Designing a minibinder for a GntR-type protein from Dactylosporangium

The target is an HTH gntR-type domain-containing protein from Dactylosporangium, possibly a single domain of it, and the binder has 84 residues. Every structure and binding effect here is computed, and none comes from an experiment.

Target sequence: MLTMAPAKYQDVADELRRRIVTRAFPPGSSLPSEHDIAAAFNCKRDTVRAAIAELVREGLLCTARGRTACVRAPLEKSVVILPAGAEVNARPASRPEADAHGWSPGLPVFEISRPGFPPLVYPAEAYTLTTATD

Starting binder: HEEERERRRREAREEIKRLIKNAAKQLKRFFEIIREKVKELAEAEEEERRKILRKIREDLQWVYNFVEQVVKMLRNLLERLAAQ

Predicted complex (target, then binder):
Amino acid sequence: MLTMAPAKYQDVADELRRRIVTRAFPPGSSLPSEHDIAAAFNCKRDTVRAAIAELVREGLLCTARGRTACVRAPLEKSVVILPAGAEVNARPASRPEADAHGWSPGLPVFEISRPGFPPLVYPAEAYTLTTATD
Amino acid sequence: HEEERERRRREAREEIKRLIKNAAKQLKRFFEIIREKVKELAEAEEEERRKILRKIREDLQWVYNFVEQVVKMLRNLLERLAAQ
């Protein structure tokens, strides 16, 4: 920076993005607090919050149960093999099923159904659906 | 406070009962479907037999996955009861 002007949220987002891509912030790690980031960039916390929101929309950060944003880690997904004739519906988890499974409210899930069988429900973030070969 | 905790425990116990009752019902219905396919197998020619066996294997895998999900839900609910 050649000037002392406060950083715009896009400048903050660009630098955080660079640190994520170069692994200065490794996958799965927590970012510094919004306060600490604001201090480091000489900007307001609202500016940092906007930058973080942008990176969440891009899929580079995720919000943890706490307050600190985390760098999204590549997920190893389990595979579910779909039998012929199964239907898949992507939907948010219902409140009762999220409670029973211990999932976050509204977690995206795959609901897999077959005539005559009870449906199966899988978190979309943890499972890949594939058809059987042969 | 204490009344709310009692309500939550009662609700968790009722949900556990509902899950078990529904699982038993679905398993009974499911094994009836497999039984019918086994009867078809006894009457089928070789090519059709292989097709029926593949469908039975798919059905059994579905039952396994269903039971696995029910067990996971029951474990979670039971752990929440123990924590209260």

The binder meets the target with two helices. On the second, Trp62 lies against target Pro83, Ile112, Ser113, Arg114, Phe117 and Leu120 and hydrogen-bonds to the Pro118 backbone. Nearby, binder Asp59 forms a salt bridge with target Arg114, while farther along, binder Met73, Asn76 and Arg80 reach the target helix at Asp99 to His101. The first binder helix lines the target loop from Gly116 to Pro118.

Each mutant is made from, and compared with, the incumbent, the best design so far.

What happens with R29F, K37E and D59E together?

Result: The mutant is predicted to bind worse. In the incumbent, binder Arg29 touches target Gly116, while Lys37 and Asp59 lie by target Arg114. Glu37 could in principle relieve a like-charge pairing, and Glu59 keeps its charge with a longer reach, but the mutant has no reliable pose to show either effect.

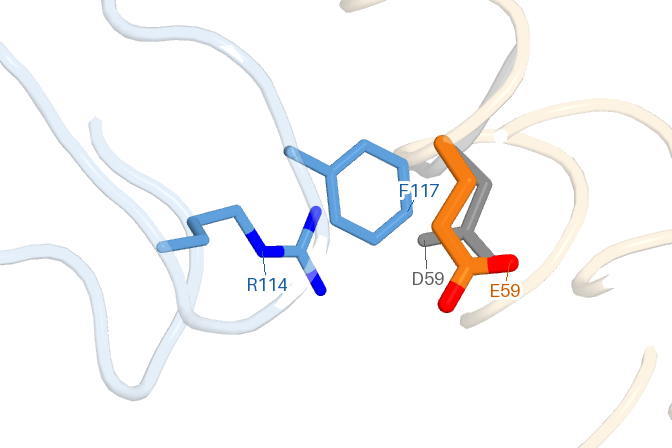
D59E beside target Arg114 and Phe117, with the old side chain gray, the new one orange and target residues blue. Here and below, any dashes link polar atoms that lie close in one sampled model; the text counts only contacts that most of the models share.

How do D59Y, N65I and Q69K fare?

Result: Predicted binding is far worse, and the binder's placement is uncertain. Tyr59 cannot form the salt bridge to target Arg114. The other two substitutions alter residues resting on target Leu120, including Gln69, which also hydrogen-bonds to the target Val121 backbone. Any of these could contribute.

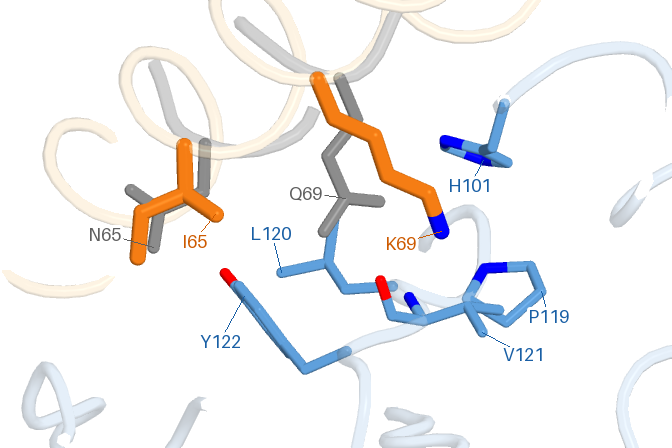
Q69K and N65I, laid onto the earlier pose, near target Leu120 and Val121.

What about K37Y, E58R and F66L?

Result: The combination is predicted to be damaging. It reverses a charge beside target Pro83 and removes the binder ring that covers target Pro118 and Leu120. Leucine may cover that patch less fully, though no dependable pose confirms this.

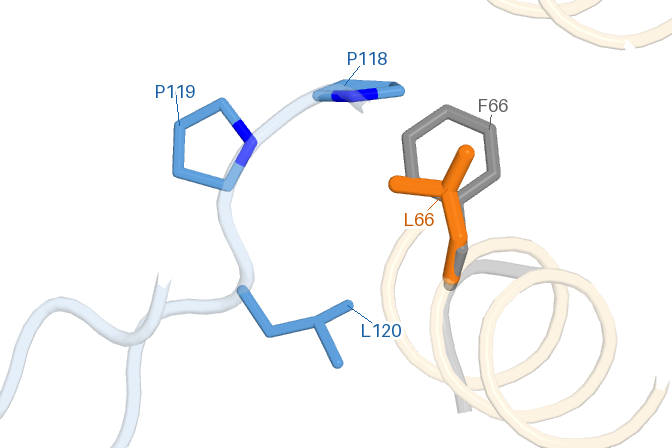
F66L beside target Pro118, Pro119 and Leu120.

Does H1G matter?

Result: The substitution is predicted to be tolerated, and the incumbent stays. Neither residue at this end of the binder touches the target consistently. Binder Glu58 loses contact with target Pro83 at no apparent cost.

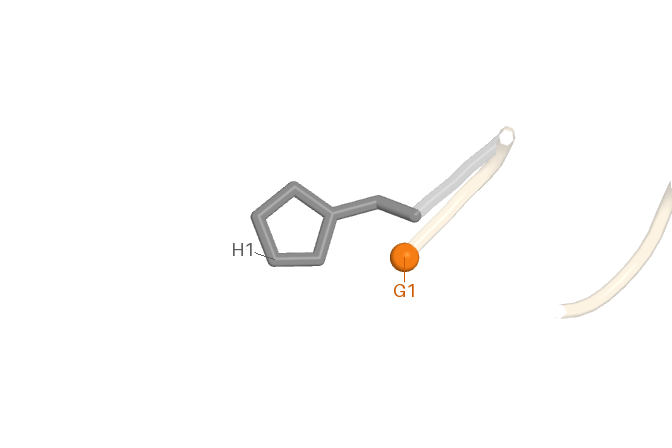
H1G, with no target residue close enough to draw.

What follows from D59Y, W62V and N76Q?

Result: This mutant is predicted to bind far worse and has no settled pose. Valine can neither span the surface under binder Trp62 nor donate a side-chain hydrogen bond. The salt bridge from binder Asp59 also goes, and Gln76 lengthens an amide that bonded to the backbone of target Asp99 and Ala100, so the cause may be shared.

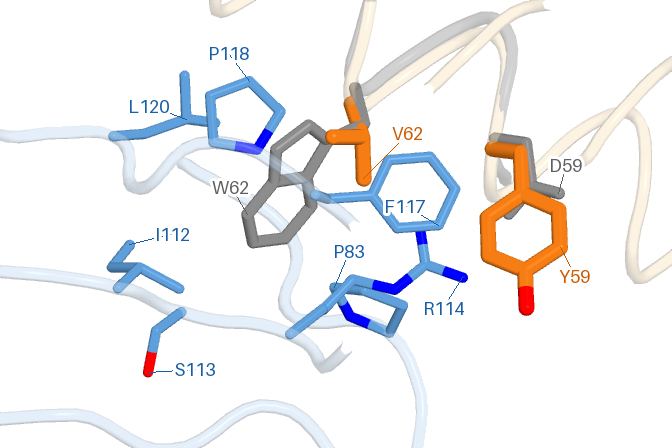
W62V and D59Y, laid onto the earlier pose, among target Pro83, Arg114, Phe117 and Leu120.

What does R80K do?

Result: Predicted binding is about the same, so the binder retains Arg80. Lysine makes the same hydrogen bond to the target Asp99 backbone, suggesting that either long, positive side chain serves.

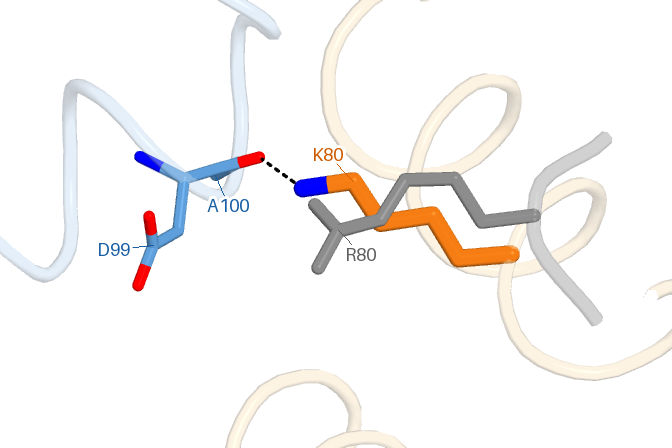
R80K beside target Asp99 and Ala100.

How does the binder respond to R29H, N76W and R80Y?

Result: The set is predicted to be severely damaging. Binder Asn76 and Arg80 both bonded to the target backbone around Asp99, and bulky rings may be unable to reproduce that geometry. With no trustworthy pose, and Arg29 replaced too, this remains an inference.

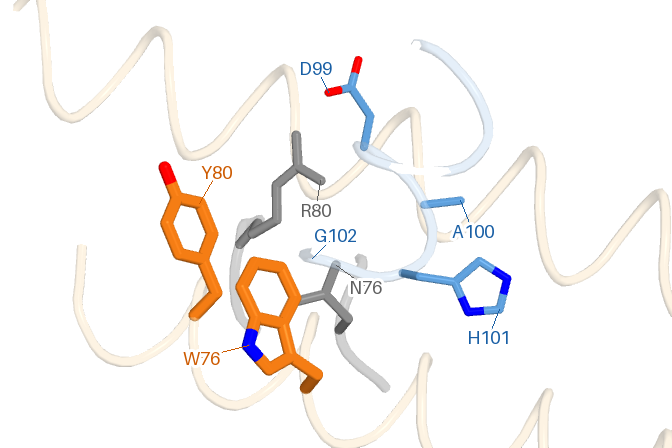
N76W and R80Y near target Asp99, Ala100 and His101.

What comes of E58D, Q69Y and K72L?

Result: The mutant is predicted to bind worse. Binder Gln69, with its bond to target Val121, gives way to a ring, and Lys72, which grazed target Tyr127, loses its charge. The new contacts cannot be modelled with confidence, leaving these effects and that of the shorter Asp58 unresolved.

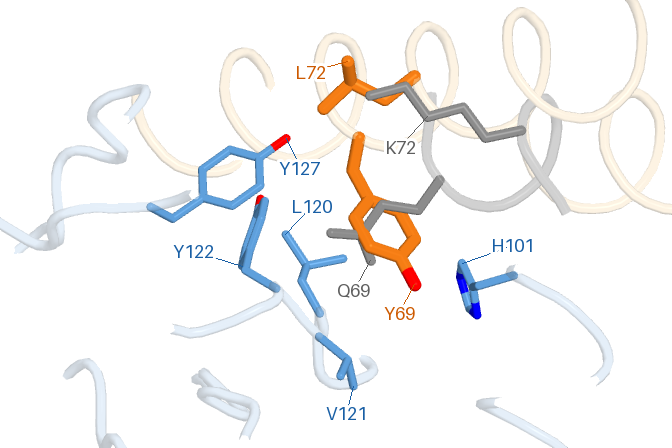
Q69Y and K72L near target Leu120, Val121 and Tyr127.

What is the effect of E15M?

Result: It is predicted to be advantageous, and this mutant becomes the incumbent. Glu15, on the binder's first helix, had no lasting target contact, whereas Met15 lies against target Asp99 and Ala100. The gain plausibly comes from adding nonpolar contact and removing a negative charge near an aspartate. Binder Asn76 also gains contact with target His101, while Arg29 leaves target Gly116.

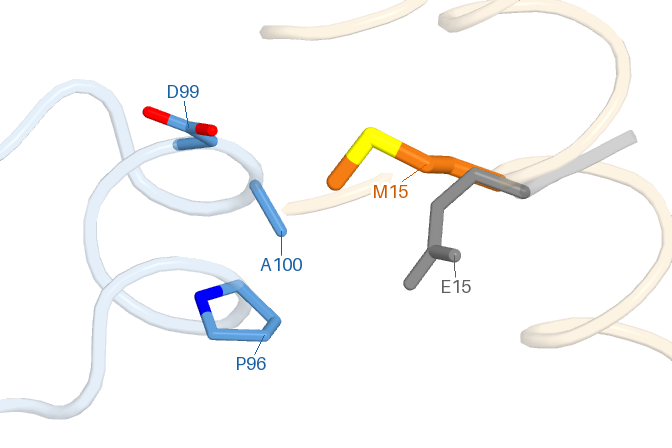
E15M beside target Pro96, Asp99 and Ala100.

Where do F30Y, Q69N and K72E lead?

Result: Binding is predicted to be far worse, with no clear pose. Tyr30 adds a hydroxyl where binder Phe30 met the nonpolar target Phe117 and Pro118. Asn69 shortens the reach toward target Leu120, and Glu72 reverses a charge near target Tyr127. Their effects cannot be separated.

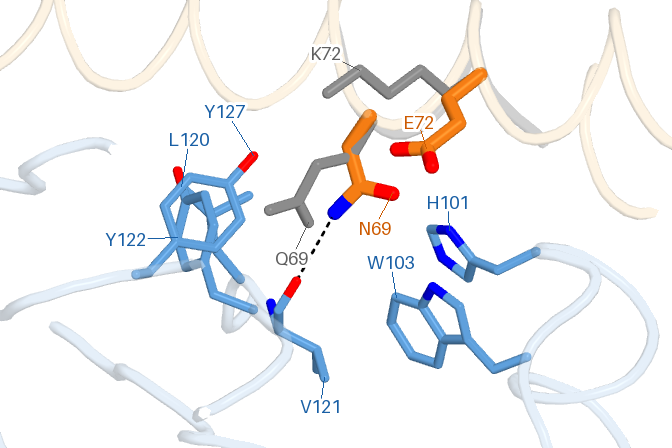
Q69N and K72E near target His101, Leu120, Val121 and Tyr127.

What about E58L, K72R and L77M?

Result: These are predicted to be damaging together. The three positions keep their contacts with target Pro83, Tyr127 and Ala100, respectively. Binder Asn76 slips off target His101, but otherwise the contacts do little to explain the decline.

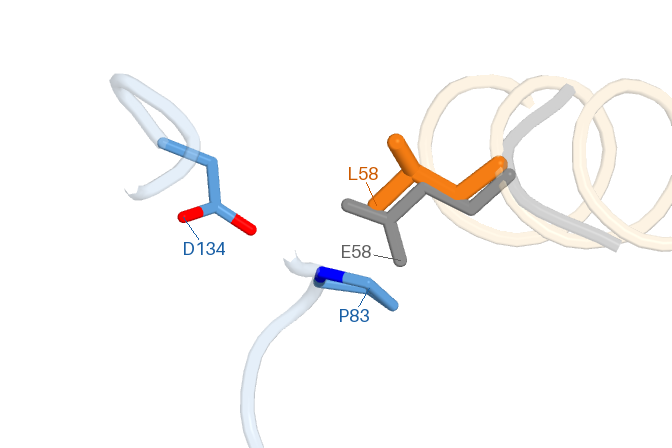
E58L beside target Pro83 and Asp134.

How do L19I, Q26N and L60I compare?

Result: The mutant is predicted to bind better, and all three substitutions carry forward. Binder Ile19 now brushes target Ala100, Asn26 rests on target Pro118 as glutamine did, and position 60 still has no regular target contact. Such small differences leave the gain unexplained.

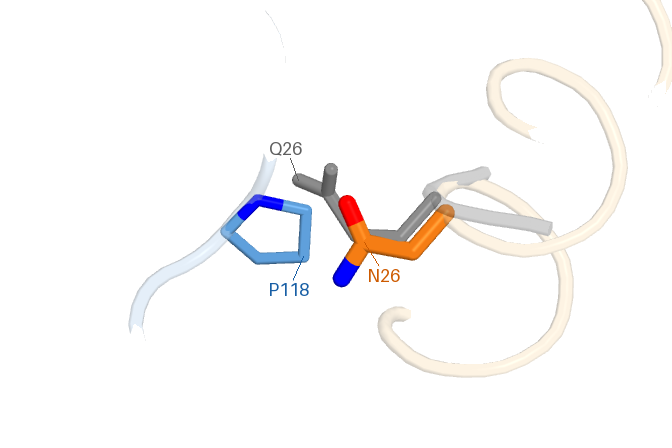
Q26N beside target Pro118.

What changes with M15Y, I33Y and Q69M?

Result: The trio is predicted to be tolerated, leaving the incumbent in place. Binder Tyr15 keeps target Ala100 but loses Asp99, and Tyr33 stays on target Phe117. Met69 gives up the hydrogen bond to target Val121 and the contact with Tyr122, but lies against Leu120 and Val121. That bond therefore seems dispensable here, although other shifts, such as binder Val63 meeting target Phe117, may compensate.

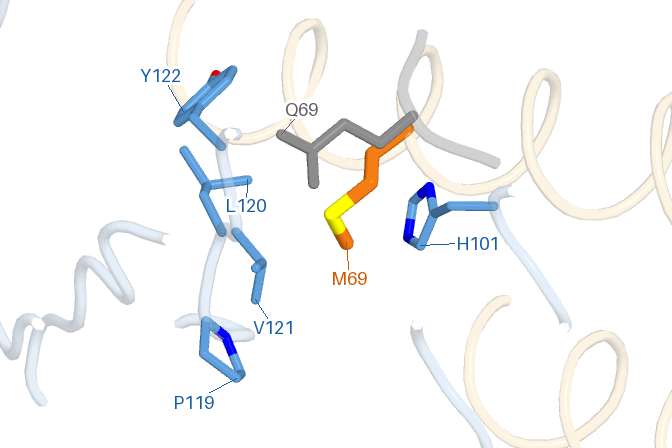
Q69M near target Leu120, Val121 and Tyr122.

What happens with I33K, W62M and R80H?

Result: This mutant is predicted to bind far worse, and its position on the target is unresolved. Methionine is hydrophobic but lacks the broad face and ring NH of binder Trp62. Lys33 also puts a charge where isoleucine touched target Phe117, and His80 shortens the reach toward target Asp99.

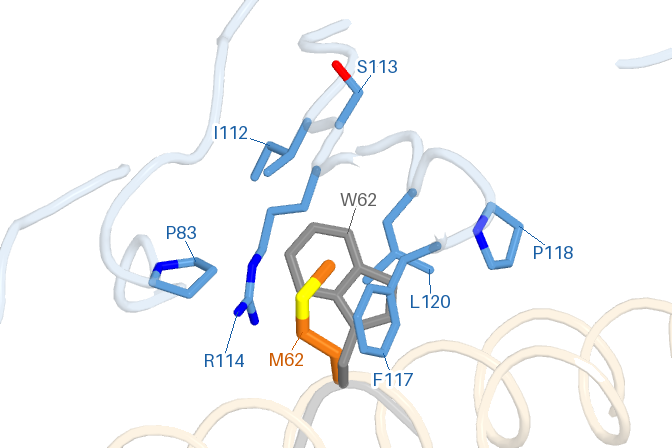
W62M among target Pro83, Arg114, Phe117 and Leu120.

And A12I, V38I and W62K?

Result: They are predicted to be severely damaging, with no reliable pose. Binder Ala12 and Val38 made no steady target contact, so suspicion falls on Lys62, which would bring a positive charge to a largely nonpolar site beside target Arg114.

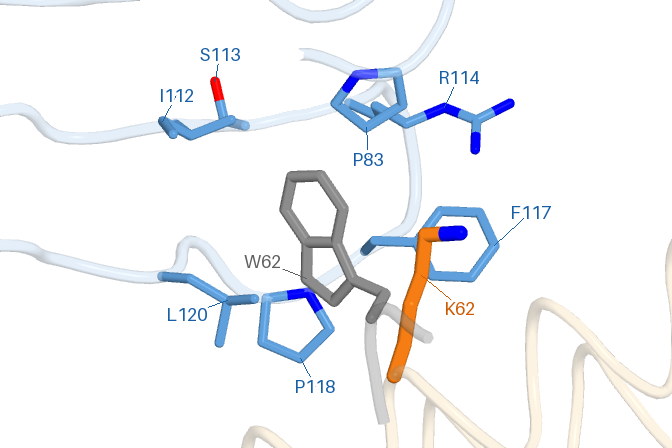
W62K among target Ile112, Arg114, Phe117 and Leu120.

What do E58D, N65A and Q69N do?

Result: The mutant is predicted to bind worse. Binder Asp58 and Ala65 still touch target Pro83 and Leu120, respectively. Asn69 keeps the bond to target Val121 and adds one to His101, but no longer lies against Leu120 or Tyr122. The extra hydrogen bond may not repay the lost packing.

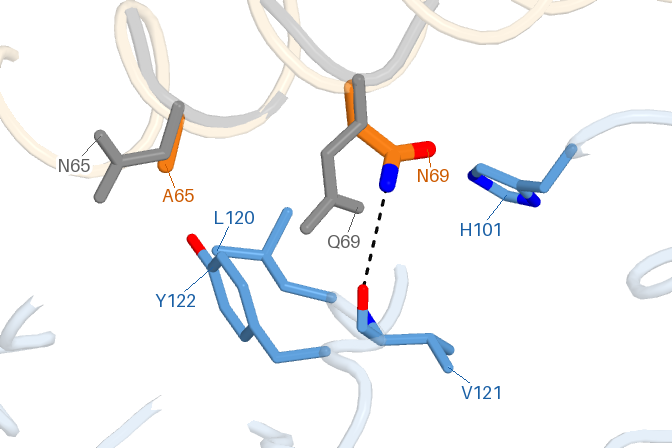
Q69N and N65A near target His101, Leu120, Val121 and Tyr122.

How do L53S, W62Q and R75L fare?

Result: Predicted binding is far worse, without a credible pose. Glutamine can donate a hydrogen bond but offers little of the nonpolar surface of binder Trp62. The other two positions had no consistent target contact, though Ser53 could weaken the binder's own fold.

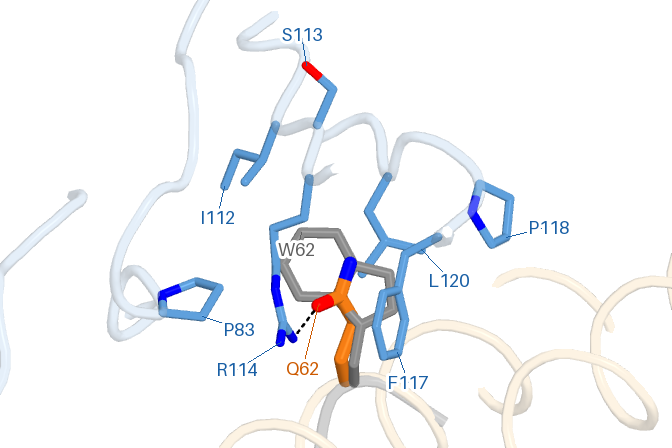
W62Q among target Pro83, Arg114, Phe117 and Leu120.

What is the effect of F30M, E58D and F66Y?

Result: The mutant is predicted to bind far better and becomes the incumbent. Binder Met30 stays on target Phe117 and Pro118, Asp58 on Pro83, and Tyr66 on Pro118 and Leu120, while binder Ile33 gains target Gly116. Flexible methionine may let the loop settle more closely, but the contacts change little and no substitution can be credited alone. E58D also appeared in two mutants predicted to bind worse.

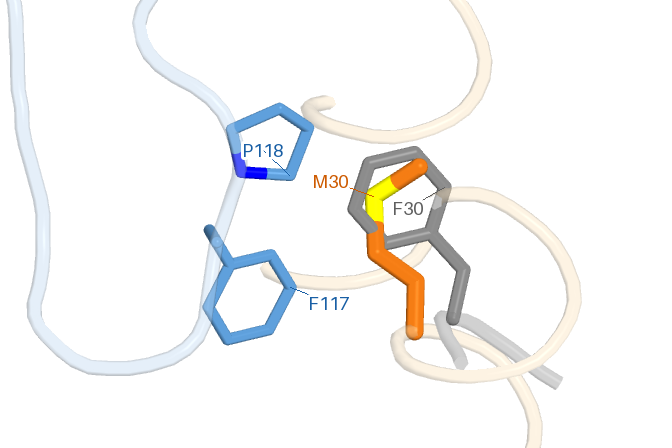
F30M beside target Phe117 and Pro118.

This last mutant is the best overall, carrying E15M, L19I, Q26N, F30M, E58D, L60I and F66Y. It has a confidently modelled interface and is predicted to bind far better than the starting design.

Final binder: HEEERERRRREAREMIKRIIKNAAKNLKRMFEIIREKVKELAEAEEEERRKILRKIRDDIQWVYNYVEQVVKMLRNLLERLAAQ

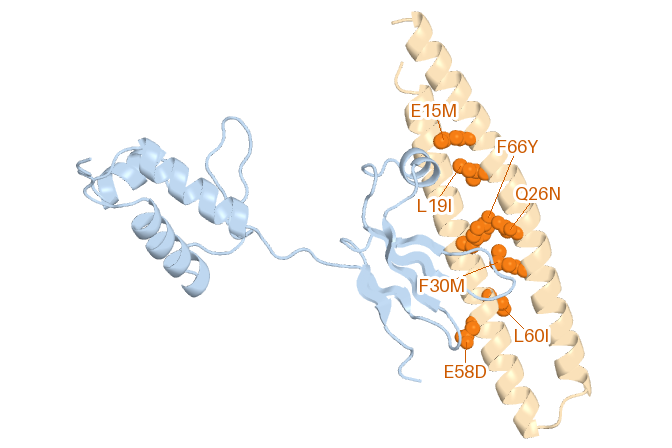
The final complex, with the target pale blue, the binder pale orange and side chains that differ from the start as orange spheres.

The predictions favor a binder that covers the target from Ile112 to Leu120, centered on tryptophan at binder position 62. Every mutant replacing it is predicted to bind far worse, although each carries other substitutions. Around it, the favored binder has Asp59 paired with target Arg114, Met30 and Ile33 on target Phe117, and aromatic Tyr66 over target Pro118 and Leu120. Binder position 69 seems to suit an unbranched reach to Leu120 ending in an uncharged group, as with glutamine or methionine.

At the target helix around Asp99 and Ala100, the predictions favor methionine over glutamate at binder position 15, the only gain traced to a single substitution. The favored design also keeps Met73 and Leu77 for packing, Asn76 for a backbone hydrogen bond, and a positive residue at 80, where arginine ends up in a salt bridge with target Asp99. On the evidence of combined substitutions, the predictions argue against replacing binder Trp62 or Asp59, shortening position 69, or putting rings at 76 and 80.